The target is the multifunctional methyltransferase subunit Trm112 from leotiomyceta.

Target sequence: MKLLTLNFLTCAVKSCKSTSASFPLHPKDCELVSDTLKSDPKLLFNILPRLDWSALSTTASELGFPGLPPSAPTKEELEANEKLFHDLHTLLLETHISEGSLVCANCGHSYKIKEGIANFLLPNHLV

Starting antibody Fv, numbered sequentially along each chain: VH: QVQLVQSGAEVKKPGASVKVSCKASGYTFTNSAFHWVRQAPGQGLEWMGWIIAYNGKTNYAQKFQGRVTMTRDTSISTAYMELSRLRSDDTAVYYCARDRYLPGLEFFFTKPYWGQGTLVTVSS VL: DIQMTQSPSSLSASVGDRVTITCRASQSISKYFNWYQQKPGKAPKLLIYAANILKSGVPSRFSGSGSGTDFTLTISSLQPEDFATYYCQQLYEDPLTFGQGTKVEIK

Predicted structure:
Amino acid sequence: MKLLTLNFLTCAVKSCKSTSASFPLHPKDCELVSDTLKSDPKLLFNILPRLDWSALSTTASELGFPGLPPSAPTKEELEANEKLFHDLHTLLLETHISEGSLVCANCGHSYKIKEGIANFLLPNHLV
Amino acid sequence: QVQLVQSGAEVKKPGASVKVSCKASGYTFTNSAFHWVRQAPGQGLEWMGWIIAYNGKTNYAQKFQGRVTMTRDTSISTAYMELSRLRSDDTAVYYCARDRYLPGLEFFFTKPYWGQGTLVTVSS
Amino acid sequence: DIQMTQSPSSLSASVGDRVTITCRASQSISKYFNWYQQKPGKAPKLLIYAANILKSGVPSRFSGSGSGTDFTLTISSLQPEDFATYYCQQLYEDPLTFGQGTKVEIK
């Protein structure tokens, strides 16, 4: 599961869907792997405006990367800073969670990740 | 889960060398940085350096430059620290600590897992 | 090199007390900062990473705060198992450096 995907996942428990604490899901005890991708500035520039940067900063810090800038960089800032571009490309596009869990801060439900696949199957009474 | 098992305690004479091993399990060995940290009796923690499992690149604290050698064997998932020309003030518990290393994301030691420690006693 | 200064060097406290330990970096280190607990004869145990994030399995009575140069570890209600030495550590740049430690003892 790409690290980027955390920025779009909300707790699947029915009672959580209307609460702010259902997002983001919080990574716990996660192993990361990286896949080298060809640099694609257009892909990164298209993704950045869609991100909840506060949620990204929170989950990245929980995974051990506390040094993200305080706000989402502009296209111009990325064009001027090759290291920042490379770090974000690696983190968002090349970094995957292979094992671990995602925990809802509202209800505490734990979604397991095995072999890079998150399990969002719930008992019927929670859907 | 990450597990680090270090080699047993050693007693050495001044001028000798010691090589401490750190066998790792529960993760992809090559996605690791191994740090070595020592603690003299009754003292605080002292960082000695790191080795990147993927490529064997090292960085040593200046105090140990020229006396320390860090290596790894990827085939048996083991990191090593060798300290030469031992003296009595090298008596300490030596710890290995593993953190995640991803090429391009060089944030070391952010969530380390520690070995149990290896006591090295240097006495005449 | 970045110097890490802990305060106090030691303290005596009773079970149930609120305990606060501070650590100051000689330059800004953002949140590249960890807290460790160490008991005699044991390896250091990571309590808090990224200045304020609790390691999995660490009791919620532990908390961390700070960014930049000033960092605080708080134990909201001290328990018998919390009598130990606590270390702060910067991980902003090599050489990685630790505070001198704070020994928390039974009053």

All structures and outcomes here are computed predictions, and none has been tested by experiment.

The first trial makes the edit heavy-chain Arg100Gly in CDR-H3, where the arginine rests against target Leu32 and hydrogen-bonds to the backbone of target Leu63. The variant is predicted to bind worse than the starting design, which remains the baseline. No reliable pose emerges. Glycine probably gives up both the packing and the hydrogen bond, and may loosen the loop.

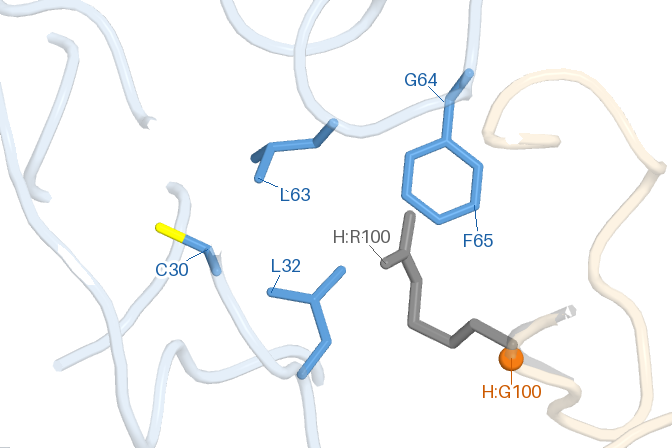
Heavy-chain Arg100Gly overlaid on the baseline pose near target Leu32 and Leu63, with the old side chain gray, the new residue orange and target residues blue. Dashes in these pictures mark polar contacts in a single prediction; some don't hold up in repeat predictions, and the text doesn't count them.

The second trial combines heavy-chain Ile52Asp in CDR-H2 with Arg100Leu and Pro112Phe in CDR-H3. Of the old residues, only Arg100 touches the target consistently. This combination is a far poorer predicted binder, and its placement is uncertain. Leucine cannot replace the arginine's hydrogen bond, but the other edits may disturb the loops, so the blame cannot be assigned.

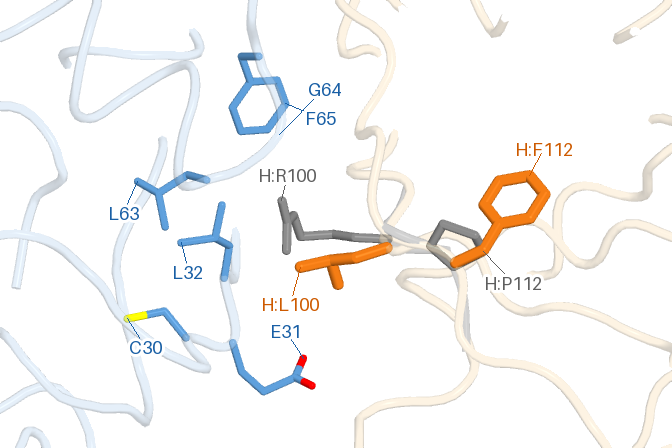
Heavy-chain Arg100Leu and Pro112Phe overlaid on the baseline pose, with target Leu32 and Leu63.

Heavy-chain Gly104Val alters a CDR-H3 residue that grazes His86 and Asp87 on a target helix. The variant is predicted to bind much worse and has no dependable pose. A branched side chain may crowd the helix, or the loop may need backbone angles that glycine adopts more easily.

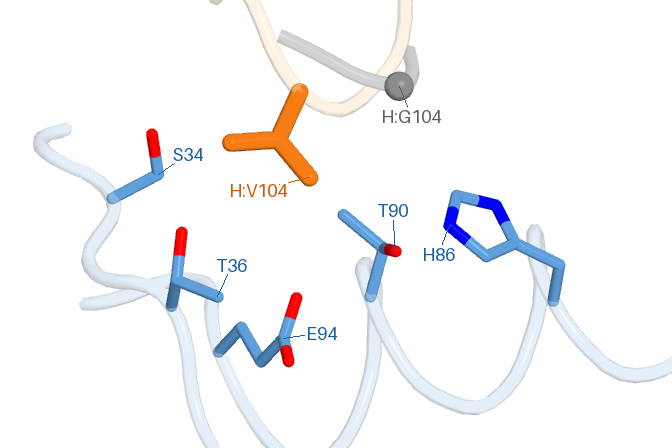
Heavy-chain Gly104Val with target His86 and Thr90.

Light-chain Tyr49Gly changes a framework residue that lies against target Glu62 and hydrogen-bonds to its backbone. The result is a much poorer predicted binder that cannot be placed with confidence. Removing the ring and its hydroxyl presumably costs both interactions, a reminder that framework residues can belong to an interface.

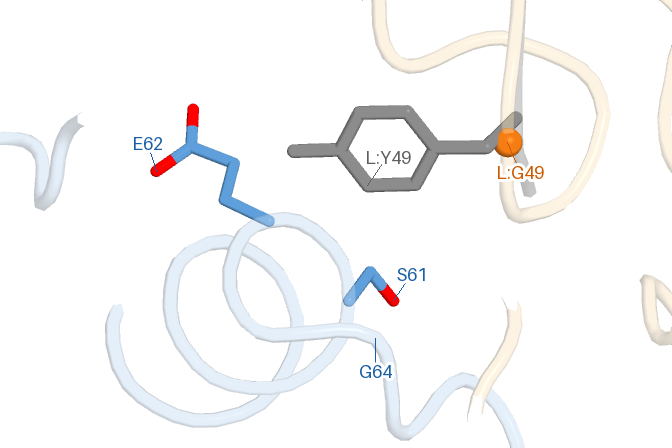
Light-chain Tyr49Gly beside target Ser61, Glu62 and Gly64.

Light-chain Tyr49Arg puts a positive charge in place of the same ring next to target Glu62. This variant is predicted to bind far worse, again without a settled pose. Although arginine could in principle pair with glutamate, the site seems to depend more on tyrosine's flat surface and well-positioned hydroxyl.

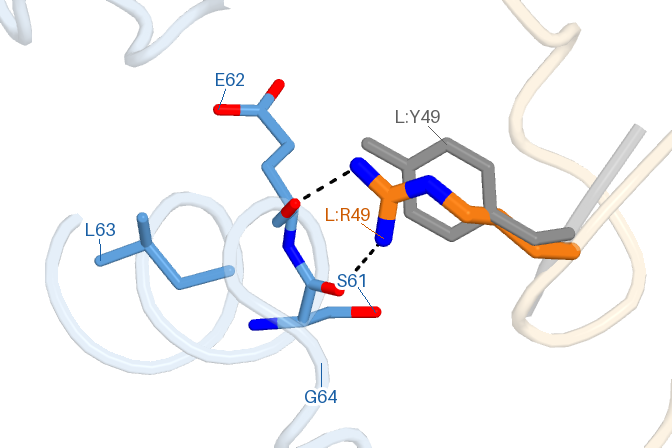
Light-chain Tyr49Arg beside target Glu62 and Leu63.

The next trial joins heavy-chain Arg100Val and Pro103Leu with light-chain Tyr49Lys. Arg100 and Tyr49 hold the contacts already described, while Pro103 only brushes target Ser34 and Thr90. Together the edits give a far poorer predicted binder with no trustworthy pose. Losing the backbone hydrogen bonds to target Leu63 and Glu62 is a plausible cause, though the individual effects cannot be separated.

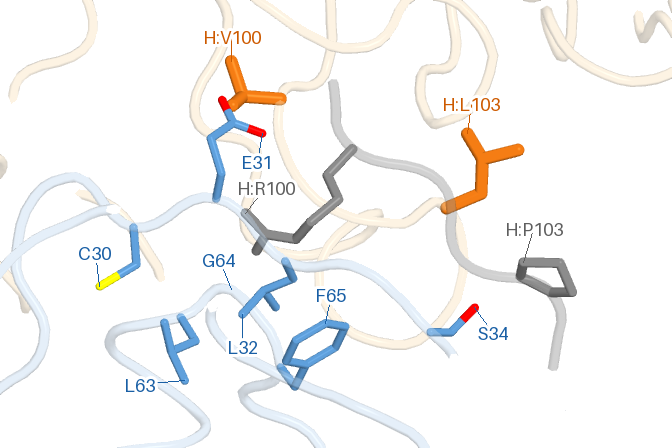
Heavy-chain Arg100Val and Pro103Leu overlaid on the baseline pose, with target Leu32, Ser34 and Leu63.

Heavy-chain Arg100Gln replaces the arginine spanning target Leu32 and Leu63 with a shorter, neutral side chain. The variant is predicted to bind better and becomes the baseline. Gln100 gives up the bond to Leu63, but hydrogen-bonds to target Glu31 and the backbone of Cys30 and Leu32, while packing against Glu31 and Leu32. An amide can both donate and accept hydrogen bonds, which likely suits the exposed backbone of this target strand.

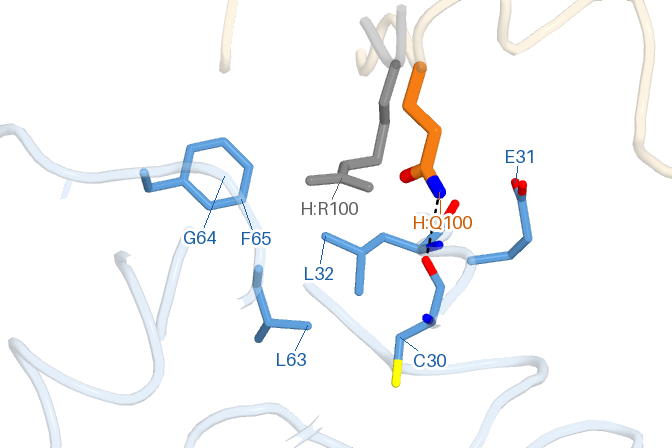
Heavy-chain Arg100Gln with target Cys30, Glu31, Leu32 and Leu63.

On this baseline, heavy-chain Tyr101Ala trims a CDR-H3 residue with no persistent target contact. The variant is predicted to bind much worse. The alanine makes no lasting contact either, and heavy-chain Leu105 adds packing on target Asp87. These contacts do not explain the loss; the ring may support the shape of the loop.

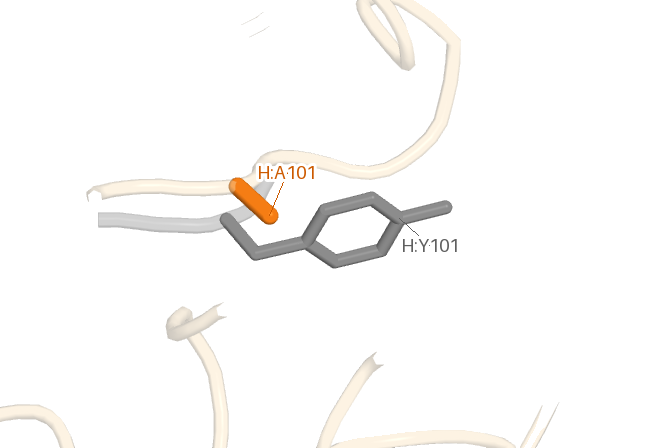
Heavy-chain Tyr101Ala, with no target residue near enough to draw.

Heavy-chain Leu105Glu changes a CDR-H3 side chain that nestles against target Phe65 and Thr90. It yields a far poorer predicted binder whose pose is unresolved. Burying a carboxylate against a largely nonpolar patch is probably costly, and nearby target Asp87 may repel it.

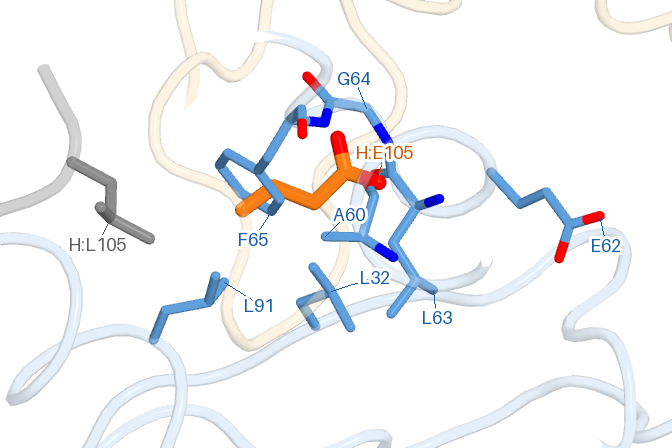
Heavy-chain Leu105Glu overlaid on the baseline pose, with target Leu32, Phe65 and Leu91.

Heavy-chain Gln100Ile substitutes a branched hydrocarbon for the amide bonded to target Cys30, Glu31 and Leu32. The variant is predicted to bind far worse. Ile100 keeps only the packing on Leu32, and heavy-chain Leu102 loses its hold on target Leu32 and Val33. Heavy-chain Leu105 gains contact with target Asp87, and heavy-chain Thr110 bonds to the backbone of target Gly64, but these apparently cannot make up for the weakened grip on the strand.

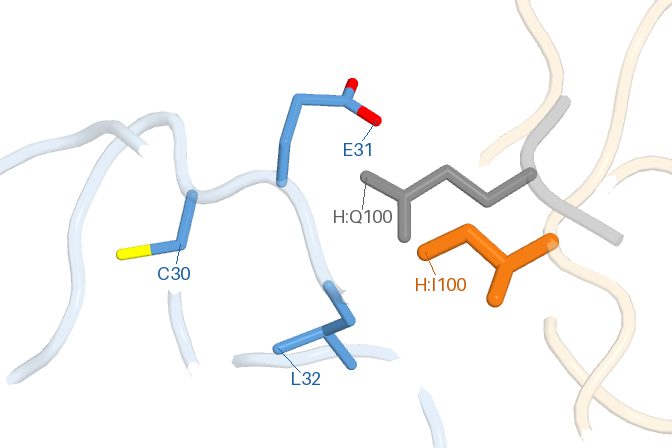
Heavy-chain Gln100Ile with target Cys30, Glu31 and Leu32.

Light-chain Tyr32His, Tyr49Lys and Ile53Tyr are tried together. Tyr32 in CDR-L1 covers target Pro66 and Gly67, Tyr49 engages target Glu62, and Ile53 in CDR-L2 leans on target Ser61 and Glu62. The combination is a much poorer predicted binder, with no convincing pose. Every replacement of Tyr49 has fared badly, so that edit is a suspect, but the other two may contribute.

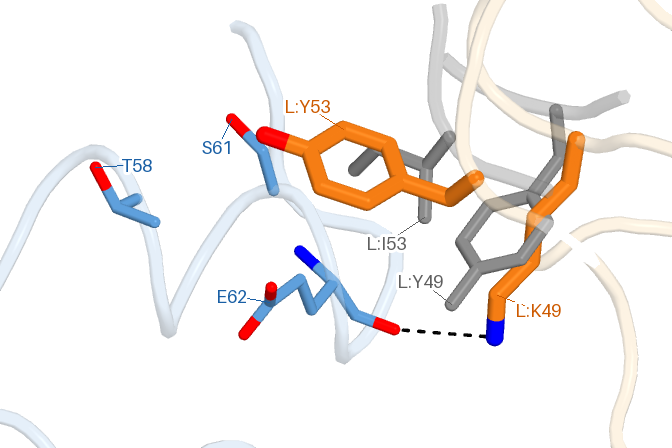
Light-chain Ile53Tyr and Tyr49Lys with target Thr58, Ser61 and Glu62.

Heavy-chain Gln100Pro places a ring where the glutamine bonds to target Cys30, Glu31 and Leu32. This variant is predicted to bind much worse, and its position on the target is unclear. Like glycine, leucine, valine and isoleucine, proline offers no side-chain hydrogen bonds, and it may also distort the loop.

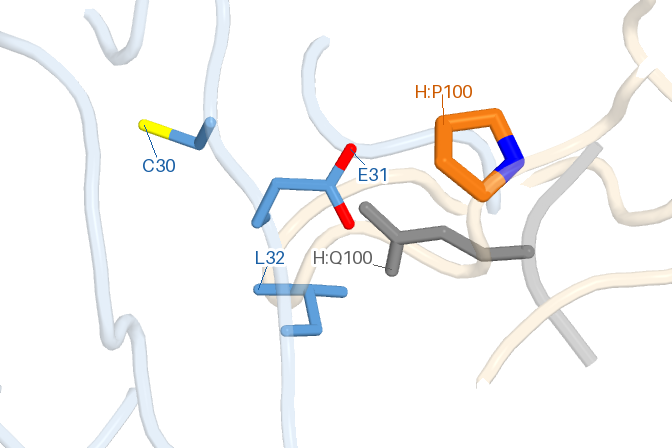
Heavy-chain Gln100Pro overlaid on the baseline pose, with target Cys30, Glu31 and Leu32.

Another trial combines heavy-chain Asp99Thr and Glu106Gly in CDR-H3 with light-chain Lys31Gly in CDR-L1. Neither acidic residue has a stable target contact, and the lysine just skims target Pro66. The result is a better predicted binder, so all three edits enter the baseline. The edited positions make no new contacts, but heavy-chain Phe108 now packs against target Leu32 and Gly64. Removing negative charge near an acidic surface, or letting the loop resettle, could account for the gain; no single edit can be credited.

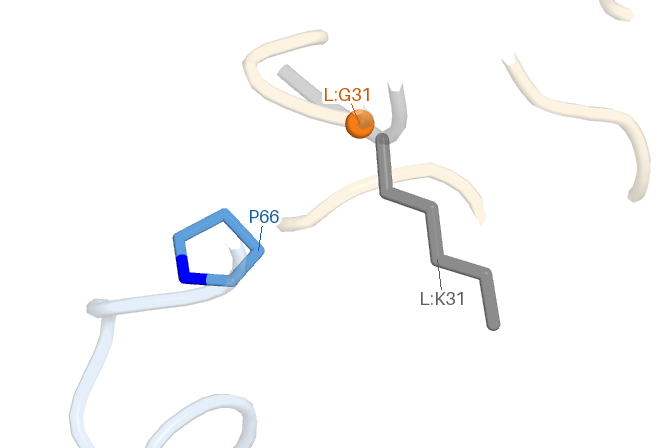
Light-chain Lys31Gly beside target Pro66.

Heavy-chain Phe107Asn changes a CDR-H3 residue that, in the current baseline, makes only glancing contact with target Gly64. The variant is predicted to bind better, and the edit is kept. Asn107 hydrogen-bonds to target Lys83. Elsewhere in the heavy chain, the Gly106 backbone bonds to target Asp87, Leu102 reaches target Thr95, and Phe109 packs on target Leu32, while Phe108 leaves Leu32 and Gly64. Exchanging an underused ring for a small polar group appears to let the loop fit more closely along the helix.

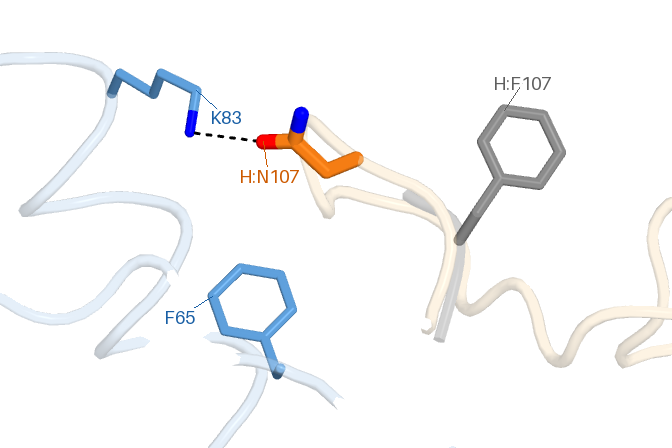
Heavy-chain Phe107Asn with target Phe65 and Lys83, the earlier binder overlaid on the new pose.

This design is the best overall, carrying heavy-chain Asp99Thr, Arg100Gln, Glu106Gly and Phe107Asn with light-chain Lys31Gly. It is predicted to bind far better than the starting design, and its interface is modelled with confidence.

Final sequence: VH: QVQLVQSGAEVKKPGASVKVSCKASGYTFTNSAFHWVRQAPGQGLEWMGWIIAYNGKTNYAQKFQGRVTMTRDTSISTAYMELSRLRSDDTAVYYCARTQYLPGLGNFFTKPYWGQGTLVTVSS VL: DIQMTQSPSSLSASVGDRVTITCRASQSISGYFNWYQQKPGKAPKLLIYAANILKSGVPSRFSGSGSGTDFTLTISSLQPEDFATYYCQQLYEDPLTFGQGTKVEIK

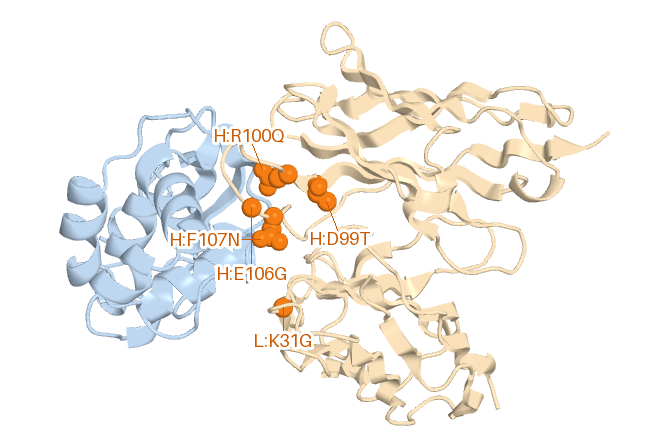
The final complex, with the target pale blue, the binder pale orange and side chains that differ from the start as orange spheres.

Against this target, the predictions favor a CDR-H3 that mixes polar anchors with hydrophobic packing. Heavy-chain position 100 does best with glutamine, whose amide meets the backbone of target Cys30 and Leu32. Heavy-chain Leu102, Leu105 and Phe109 supply nonpolar side chains for the surface around target Leu32, Val33, Phe65 and Leu91. Heavy-chain Gly106 and Asn107 provide hydrogen bonds to target Asp87 and Lys83, and Thr110 to target Gly64. Heavy-chain Arg98 and Lys111 form salt bridges with target Glu31 and Asp29, though neither was varied. Light-chain Tyr49 provides a ring and a hydrogen bond at target Glu62, with light-chain Tyr32 and Ala50 covering target Pro66.

The predictions disfavor glycine or nonpolar residues at heavy-chain position 100, an acid at 105, and glycine or a positive charge at light-chain position 49. They also favor keeping heavy-chain Tyr101 and Gly104, which touch the target little or not at all yet may help the loop fit.